Side-chain requirements of a nanobody designed against a molybdopterin synthase subunit

The target is the molybdopterin synthase sulfur carrier subunit from Bacillales.

Target sequence: MIKVLFFAGMQEAAGTSEMTWDRETVTVEEVRKHVQEVYPQLVQAGVVPVAVNEEFAGEEDPVQAGDTVAFIPPVSGG

Starting nanobody (VHH), numbered sequentially along the chain: QVQLVESGGGLVQAEGSLRLSCLVSGDIDFSAGMGWYRQAPGKQREFVARIRRSGSTQYADSVRGRFTISKDNSKKTLYLQMGSLQPEDTAVYYCRLHTPYSYWGQGTQVTVSS

Backbone model:
């Protein structure tokens, strides 16, 4: 199970704070695509930064069962 | 500005070794996680190894046991020690700083001949 977390506007648009995906190994890119398939209204899911287990990750990075993927909308300024 | 410069690539025979370096310059928190990635001709860039802010490491299955990632904070340098190199390891190798901004180096070519 991969756990996916949504915050702020993404949480509101999805209608939930989290979802799960029953996969063993995927990439961050594949997680983004899956989120967009399940929640087409999450237009920003293709571009917002993603953290895997609390560390920012790129599209190529592995995501494994037991990992938590958080979509983190950027916050401008300090 | 932040700049990453890879070096240490070259031509090496199969079963050989290379050590790649990635020098980070600029005003950035060097304690952030970093990683190595590679792109072979005609393929998408793939994950090779990462070292997290905590110091813990993760490797792609294809390189586990052969490659070692490490970081020297005093020199602002990320390393990749590559052993038991095979022709399939031929690629341009890139380092990346794990921040919300995608900072990549320009890459260093590694070519492994049989």
């Amino acid at each position: 199970m991969i756990k996916v977390l949504f915050f702020a506007g993404m949480q509101e648009a999805a209608g939930t704070s989290e979802m799960t995906w029953d996969r063993e190994t995927v990439t961050v890119e594949e997680v983004r695509k899956h989120v967009q398939e399940v929640y087409p209204q999450l237009v920003q899911a293709g571009v917002v930064p993603v953290a895997v287990n609390e560390e920012f990750a790129g599209e190529e990075d592995p995501v494994q069962a037991g990992d938590t993927v958080a979509f983190i909308p950027p916050v401008s300024g300090g | 500005q932040v700049q990453l410069v890879e070096s240490g690539g070259g031509l090496v025979q199969a079963e050989g070794s290379l050590r790649l370096s990635c020098l980070v310059s600029g005003d950035i928190d060097f304690s952030a996680g970093m990683g190595w990635y590679r792109q072979a001709p005609g393929k998408q860039r793939e994950f090779v190894a990462r070292i997290r802010r905590s110091g813990s490491t993760q490797y792609a299955d294809s390189v586990r046991g052969r490659f070692t990632i490490s970081k020297d904070n005093s020199k602002k340098t990320l390393y990749l020690q590559m052993g038991s190199l095979q022709p399939e390891d031929t690629a341009v190798y890139y380092c990346r700083l794990h921040t919300p901004y995608s900072y990549w180096g320009q890459g260093t070519q590694v070519t492994v001949s049989s």

All structures and effects on binding described here are computed predictions, not measurements.

As long as p.Gly33Arg + p.Arg53Lys + p.Pro100Tyr is included, the binder is predicted to underperform the starting design, which remains the incumbent, or best design so far. Originally, binder Gly33 hydrogen-bonds through its backbone to target Glu55, binder Arg53 grazes the same glutamate, and binder Pro100 rests on target Pro49 and Phe56. The variant cannot be placed reliably on the target, and the loss cannot be assigned to any one mutation.

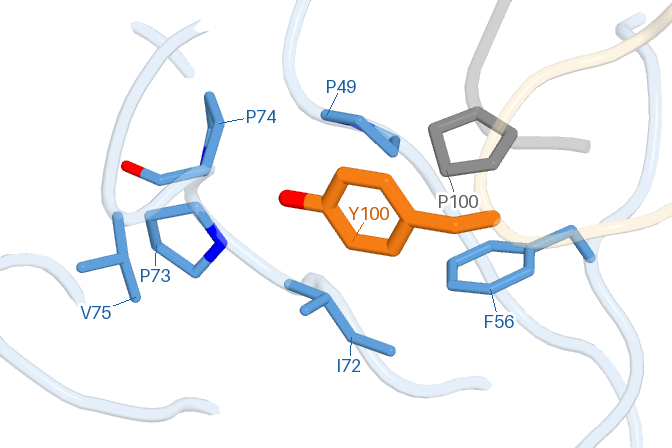
The p.Pro100Tyr site near target Pro49, Phe56 and Ile72 to Val75, with the old side chain gray, the new one orange and target residues blue. These views use one predicted model apiece and draw its polar contacts as dashes; the discussion ignores those that don't recur across predictions.

Provided p.Arg53Tyr is present, the binder's hold on the target is expected to loosen, and the mutation is dropped. Binder Arg53, in CDR2, only brushes target Glu55, and the tyrosine variant has no dependable binding mode. Removing a positive charge near an acidic residue may matter even without close contact.

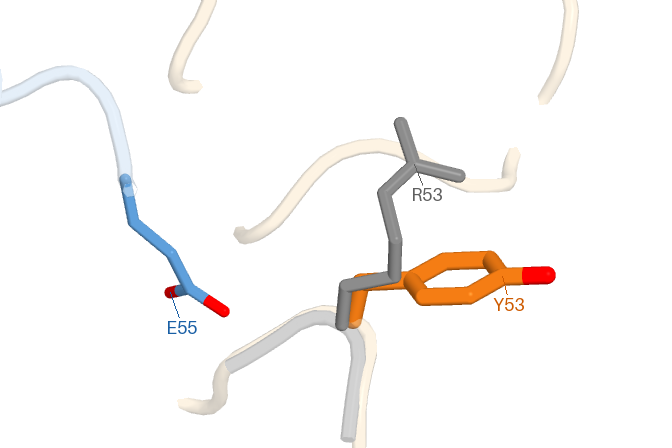
The p.Arg53Tyr site beside target Glu55.

The combination p.Ala32Tyr + p.Arg52His + p.Pro100Tyr appears beneficial to predicted binding and becomes the incumbent. In CDR3, Tyr100 keeps the proline's contacts with target Pro49 and Phe56 and extends to Ile72, Pro73 and Pro74, a nonpolar patch well suited to an aromatic ring. In CDR2, His52 hydrogen-bonds to target Glu55, against which the arginine merely packed, while Tyr32 in CDR1 makes no lasting contact.

Elsewhere, binder Arg50 gains a salt bridge to target Glu55 and binder Arg53 settles against it, while packing on target Glu60 passes from binder Arg45 and Trp104 to Phe47. Tyr100 and His52 are both plausible contributors, but neither is isolated.

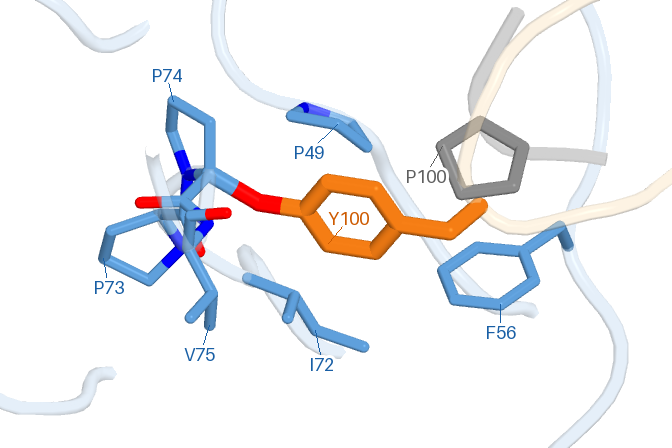
The p.Pro100Tyr site with target Pro49, Phe56 and Ile72 to Val75.

In the p.Gly33Arg variant, the modelled interaction with the target is greatly weakened, and the incumbent stands. Binder Gly33, in CDR1, lies just within reach of target Glu55, and with arginine there no credible complex emerges. In this background, a long cationic side chain may be crowded by binder Arg50 and His98, or repelled by the former.

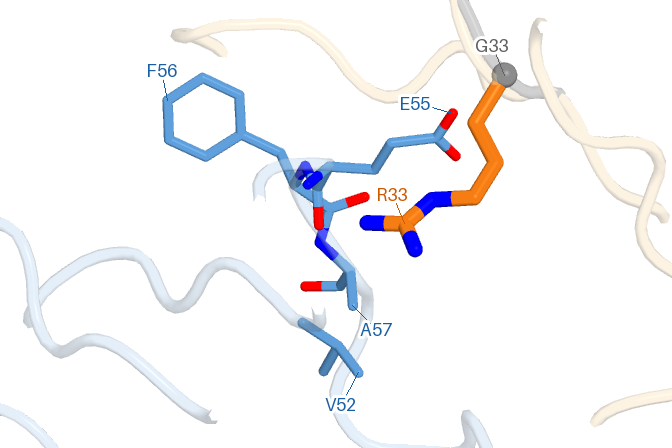
The p.Gly33Arg variant laid onto the earlier design's pose, with target Val52, Glu55, Phe56 and Ala57.

Following p.Arg53Asn, the binder is predicted to bind about as strongly as before, and the mutation is not adopted. Asn53 retains both the packing and the backbone hydrogen bond with target Glu55, although binder Tyr100 slips from target Ile72. Charge at position 53 thus seems dispensable here, and the earlier tyrosine may have suffered from its bulk or its different background.

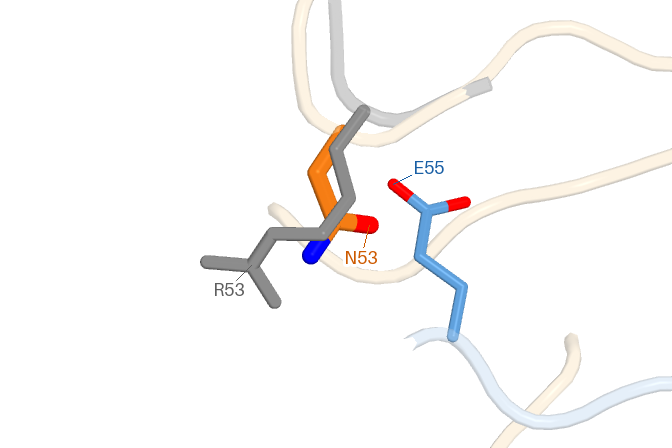
The p.Arg53Asn site beside target Glu55.

As for p.Thr99Ser, computed binding is much like that of the incumbent, which is retained. Either small hydroxyl residue at this CDR3 position only skims target Phe56, so the threonine's methyl group probably contributes little. Binder Tyr100 loses its packing against target Ile72 and Pro74 without evident cost.

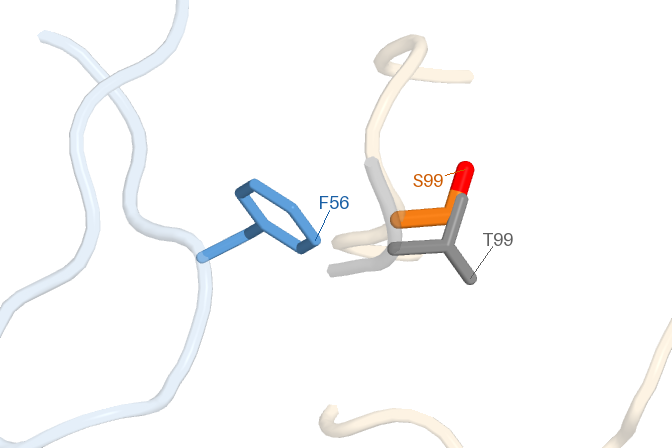
The p.Thr99Ser site beside target Phe56.

As long as p.Arg50Tyr is included, the binder is predicted to fall far short of the incumbent, so arginine stays. Binder Arg50, in CDR2, forms salt bridges with target Glu55 and Asp61 and a hydrogen bond to the backbone of target Phe56. A neutral, rigid ring cannot replace those ion pairs, which may be why the variant finds no settled position.

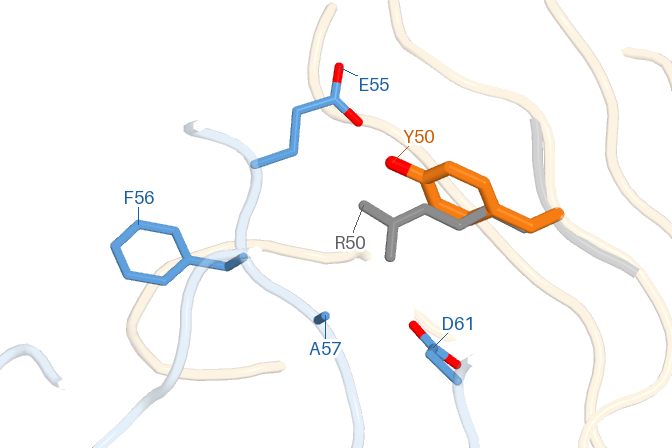
The p.Arg50Tyr variant laid onto the earlier design's pose, with target Glu55, Phe56, Ala57 and Asp61.

Provided p.Arg96Ala + p.Thr99Glu + p.Tyr100Asn is present, the binder's hold is expected to loosen sharply, and the set is discarded. In the incumbent's CDR3, Arg96 lightly borders target Ala57 to Glu60, Thr99 skims target Phe56, and Tyr100 covers the nonpolar patch. The variant's placement is uncertain. It both removes the aromatic ring and makes the loop more negative opposite an acidic surface, and either could be responsible.

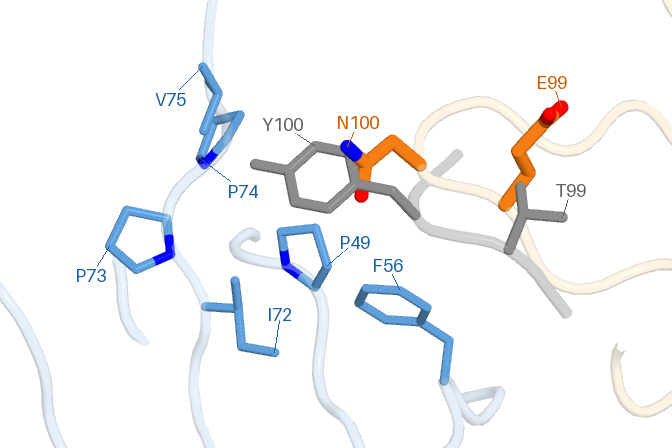
The p.Thr99Glu + p.Tyr100Asn sites laid onto the earlier design's pose, with target Pro49, Phe56 and Ile72 to Val75.

The mutation p.His98Phe appears detrimental to predicted binding and is not kept. Binder His98, in CDR3, lies against target Phe56 and Ala57 and hydrogen-bonds to the Phe56 backbone. Phenylalanine yields no well-defined complex, perhaps because it fills somewhat more space while offering no hydrogen bond in return.

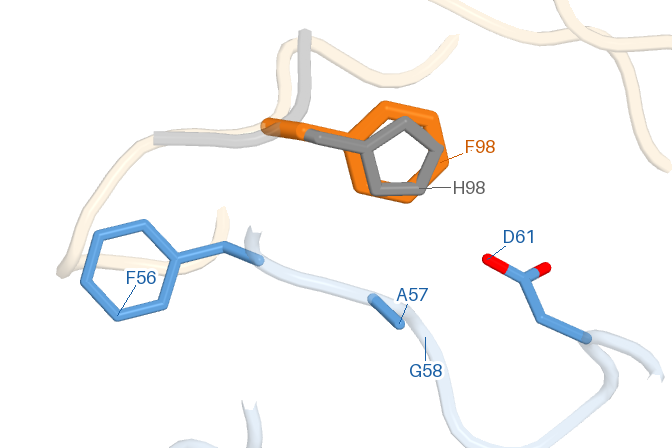
The p.His98Phe site with target Phe56, Ala57, Gly58 and Asp61.

In the p.Gly33Ser + p.His52Arg + p.Tyr100Ile variant, the computed interaction is much weaker, leaving the incumbent in place. The mutations alter binder Gly33 beside target Glu55, remove the histidine that hydrogen-bonds to that glutamate, and offer the nonpolar patch a shorter, branched side chain. Isoleucine may cover the patch less well than tyrosine, but the effects are confounded and no trustworthy structure is available.

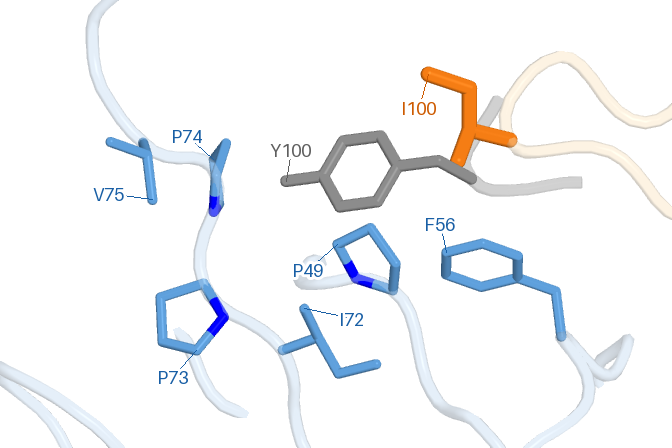
The p.Tyr100Ile site with target Pro49, Phe56 and Ile72 to Val75.

Following p.Arg50Tyr + p.Ser54Gly + p.Tyr100Arg, the binder is predicted to bind far more weakly, and the variant is rejected. Its orientation on the target is unresolved. The loss of binder Ser54 removes only a glancing contact with target Glu55, whereas Arg100 brings a charge to the nonpolar patch. Since p.Arg50Tyr is very damaging alone, it could account for the whole result.

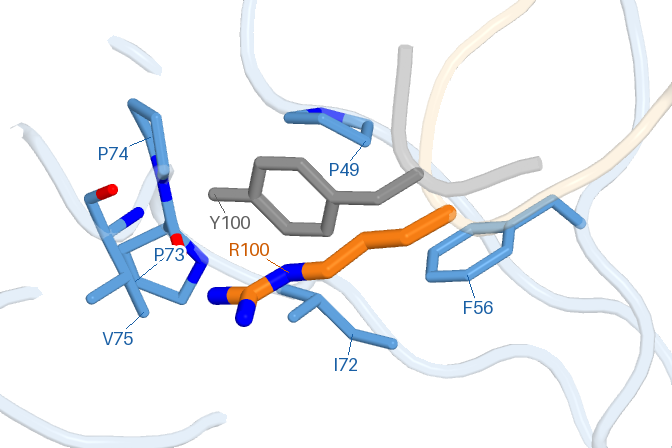
The p.Tyr100Arg site laid onto the earlier design's pose, with target Pro49, Phe56 and Ile72 to Val75.

As for p.His98Gly, the binder is modelled as binding more tightly, and this variant becomes the incumbent. Glycine gives up the histidine's packing and hydrogen bond and scarcely reaches target Phe56. Binder Arg50 also loses its bonds to target Glu55 and Phe56. In exchange, the backbone of binder Gly33 hydrogen-bonds to target Glu55, and binder Arg96 to the backbone of target Ala57. Read alongside the phenylalanine result, this suggests a cramped site where removing the side chain lets the loops seat better.

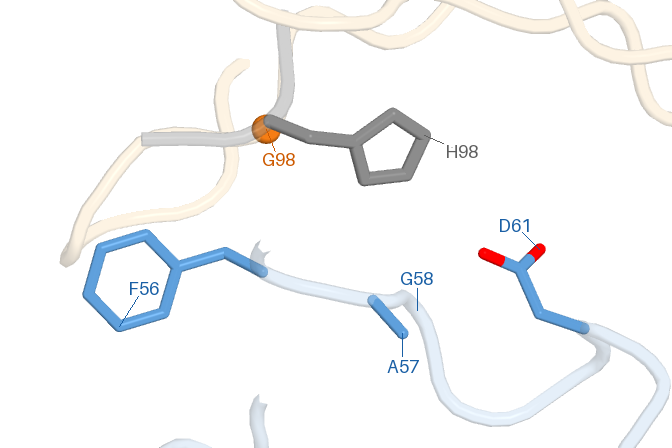
The p.His98Gly site with target Phe56, Ala57, Gly58 and Asp61.

As long as p.Gly33Arg + p.Arg50Ile + p.Arg53Lys is included, the binder is expected to outbind the incumbent, and all three mutations are carried forward. Arg33 packs against target Glu55 and Ala57 and forms salt bridges with Glu55 and Asp61. Ile50 still leans on target Asp61, but lacks the arginine's salt bridge to it and hydrogen bond to the target Pro62 backbone. Lys53 preserves the backbone hydrogen bond to target Glu55. Binder Phe47 leaves target Asp61, and binder Tyr100 loses a hydrogen bond to the target Ile72 backbone.

Arg33 thus seems to take over the pairing of acidic residues from Arg50. Its earlier failures both occur with Arg50 and His98 present, so it probably needs one or both replaced, although no variant settles which.

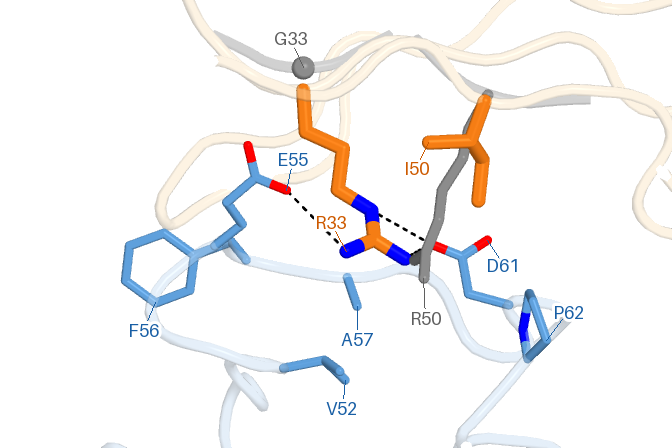
The p.Gly33Arg + p.Arg50Ile sites with target Glu55, Ala57, Asp61 and Pro62.

Provided p.His52Gln + p.Gly98Trp + p.Tyr100Ser is present, the binder's predicted hold loosens greatly, and the incumbent is unchanged. The variant replaces the histidine bonded to target Glu55, puts the largest side chain where glycine had been favored, and strips the ring from target Pro49, Phe56 and Pro74. No convincing complex results. Crowding at position 98 and lost coverage at position 100 are likely causes, but cannot be separated.

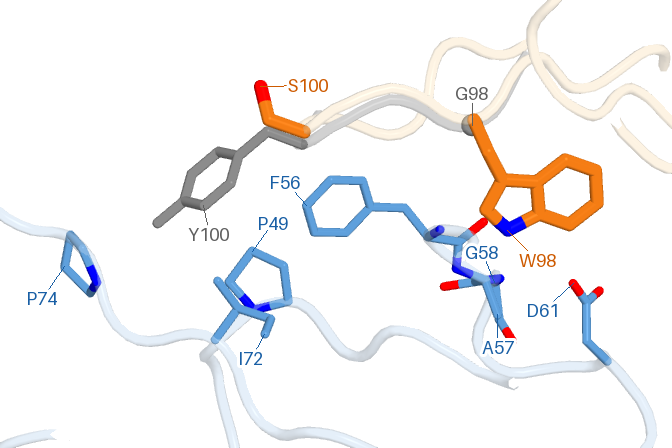
The p.Gly98Trp + p.Tyr100Ser sites laid onto the earlier design's pose, with target Pro49, Phe56, Ala57, Asp61 and Pro74.

The mutation p.Ser102Gly appears beneficial to computed binding and joins the incumbent. Neither residue at this CDR3 position makes a persistent contact, so the effect is presumably indirect, with glycine allowing the loop a more favorable shape. Binder Tyr100 regains its hydrogen bond to the target Ile72 backbone, binder Tyr101 meets target Pro49, and binder Lys53 packs against target Glu55. Binder Phe47 parts from target Glu60, and binder Arg96 loses its hydrogen bond to target Ala57.

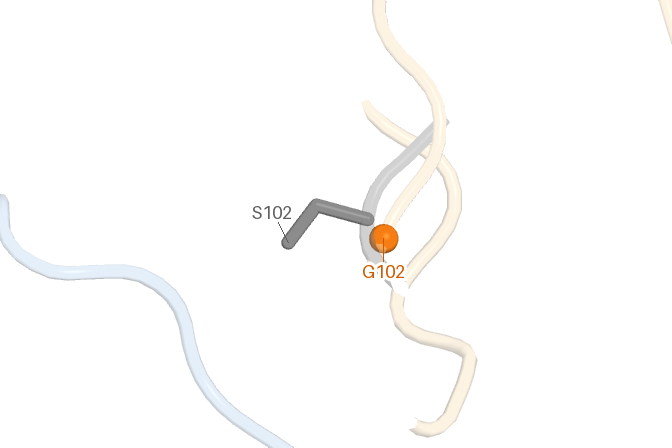
The p.Ser102Gly site, with no target residue near enough to be drawn.

In the p.Arg96Gln variant, the predicted interaction is severely weakened, so arginine is retained. Binder Arg96 only grazes target Ala57 and Gly58, and glutamine still grazes Gly58. Binder Lys53 and Tyr101 lose their packing on target Glu55 and Pro49, respectively. These small changes do not explain so large a loss; the arginine may attract the acidic surface from a distance or support the shape of CDR3.

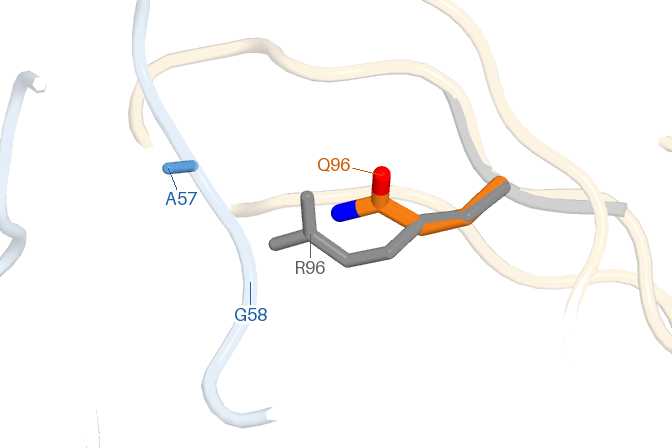
The p.Arg96Gln site with target Ala57 and Gly58.

Following p.Ile50Leu, the binder is expected to bind about as strongly as before, and isoleucine stays. Leucine rests on target Pro62 instead of Asp61, while binder Arg33 gains a hydrogen bond to the target Glu55 backbone and binder Phe47 returns to target Glu60. With Arg33 supplying the charge, either aliphatic residue seems adequate.

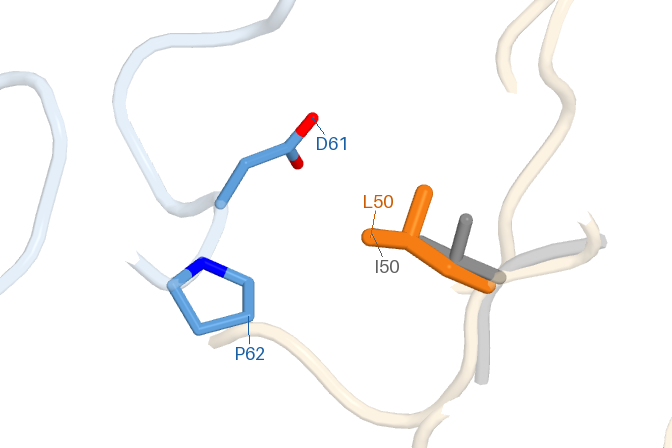
The p.Ile50Leu site with target Asp61 and Pro62.

The best design overall is therefore p.Ala32Tyr + p.Gly33Arg + p.Arg50Ile + p.Arg52His + p.Arg53Lys + p.His98Gly + p.Pro100Tyr + p.Ser102Gly. It is predicted to bind far better than the starting nanobody, and its interface is modelled with confidence.

Final sequence: QVQLVESGGGLVQAEGSLRLSCLVSGDIDFSYRMGWYRQAPGKQREFVAIIHKSGSTQYADSVRGRFTISKDNSKKTLYLQMGSLQPEDTAVYYCRLGTYYGYWGQGTQVTVSS

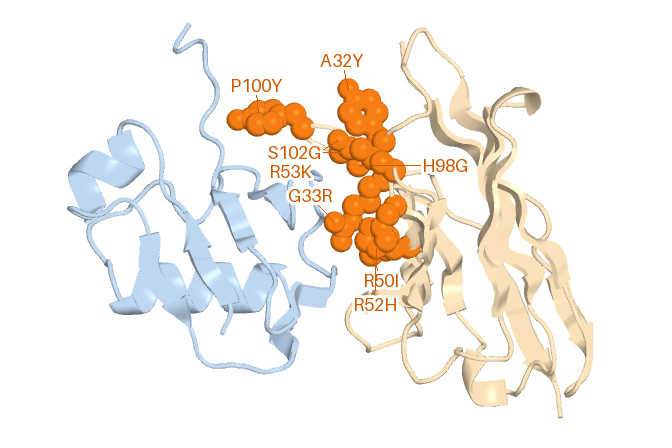
The whole final complex, with the target pale blue, the binder pale orange and the side chains that differ from the start as orange spheres.

The predictions favor a binder that meets the target's acidic loop with positive charge and its nonpolar patch with an aromatic ring. Target Glu55 and Asp61 are best served by an arginine that reaches both, here binder Arg33, accompanied by isoleucine or leucine at position 50. Binder His52 and the backbone of residue 53 add hydrogen bonds to target Glu55. The unchanged framework residues Tyr37, Arg45, Phe47 and Trp104 cover target Glu60 to Pro62. Binder Tyr100 spans target Pro49, Phe56, Ile72 and Pro74, with binder Tyr101 alongside.

Within CDR3, the predictions also favor glycine at positions 98 and 102 and arginine at 96, although none makes much direct contact. They disfavor large rings at binder positions 50, 53 and 98, and Arg33 added while Arg50 and His98 remain. Every variant that replaces Tyr100 is also predicted to bind far more weakly, though each carries other mutations as well.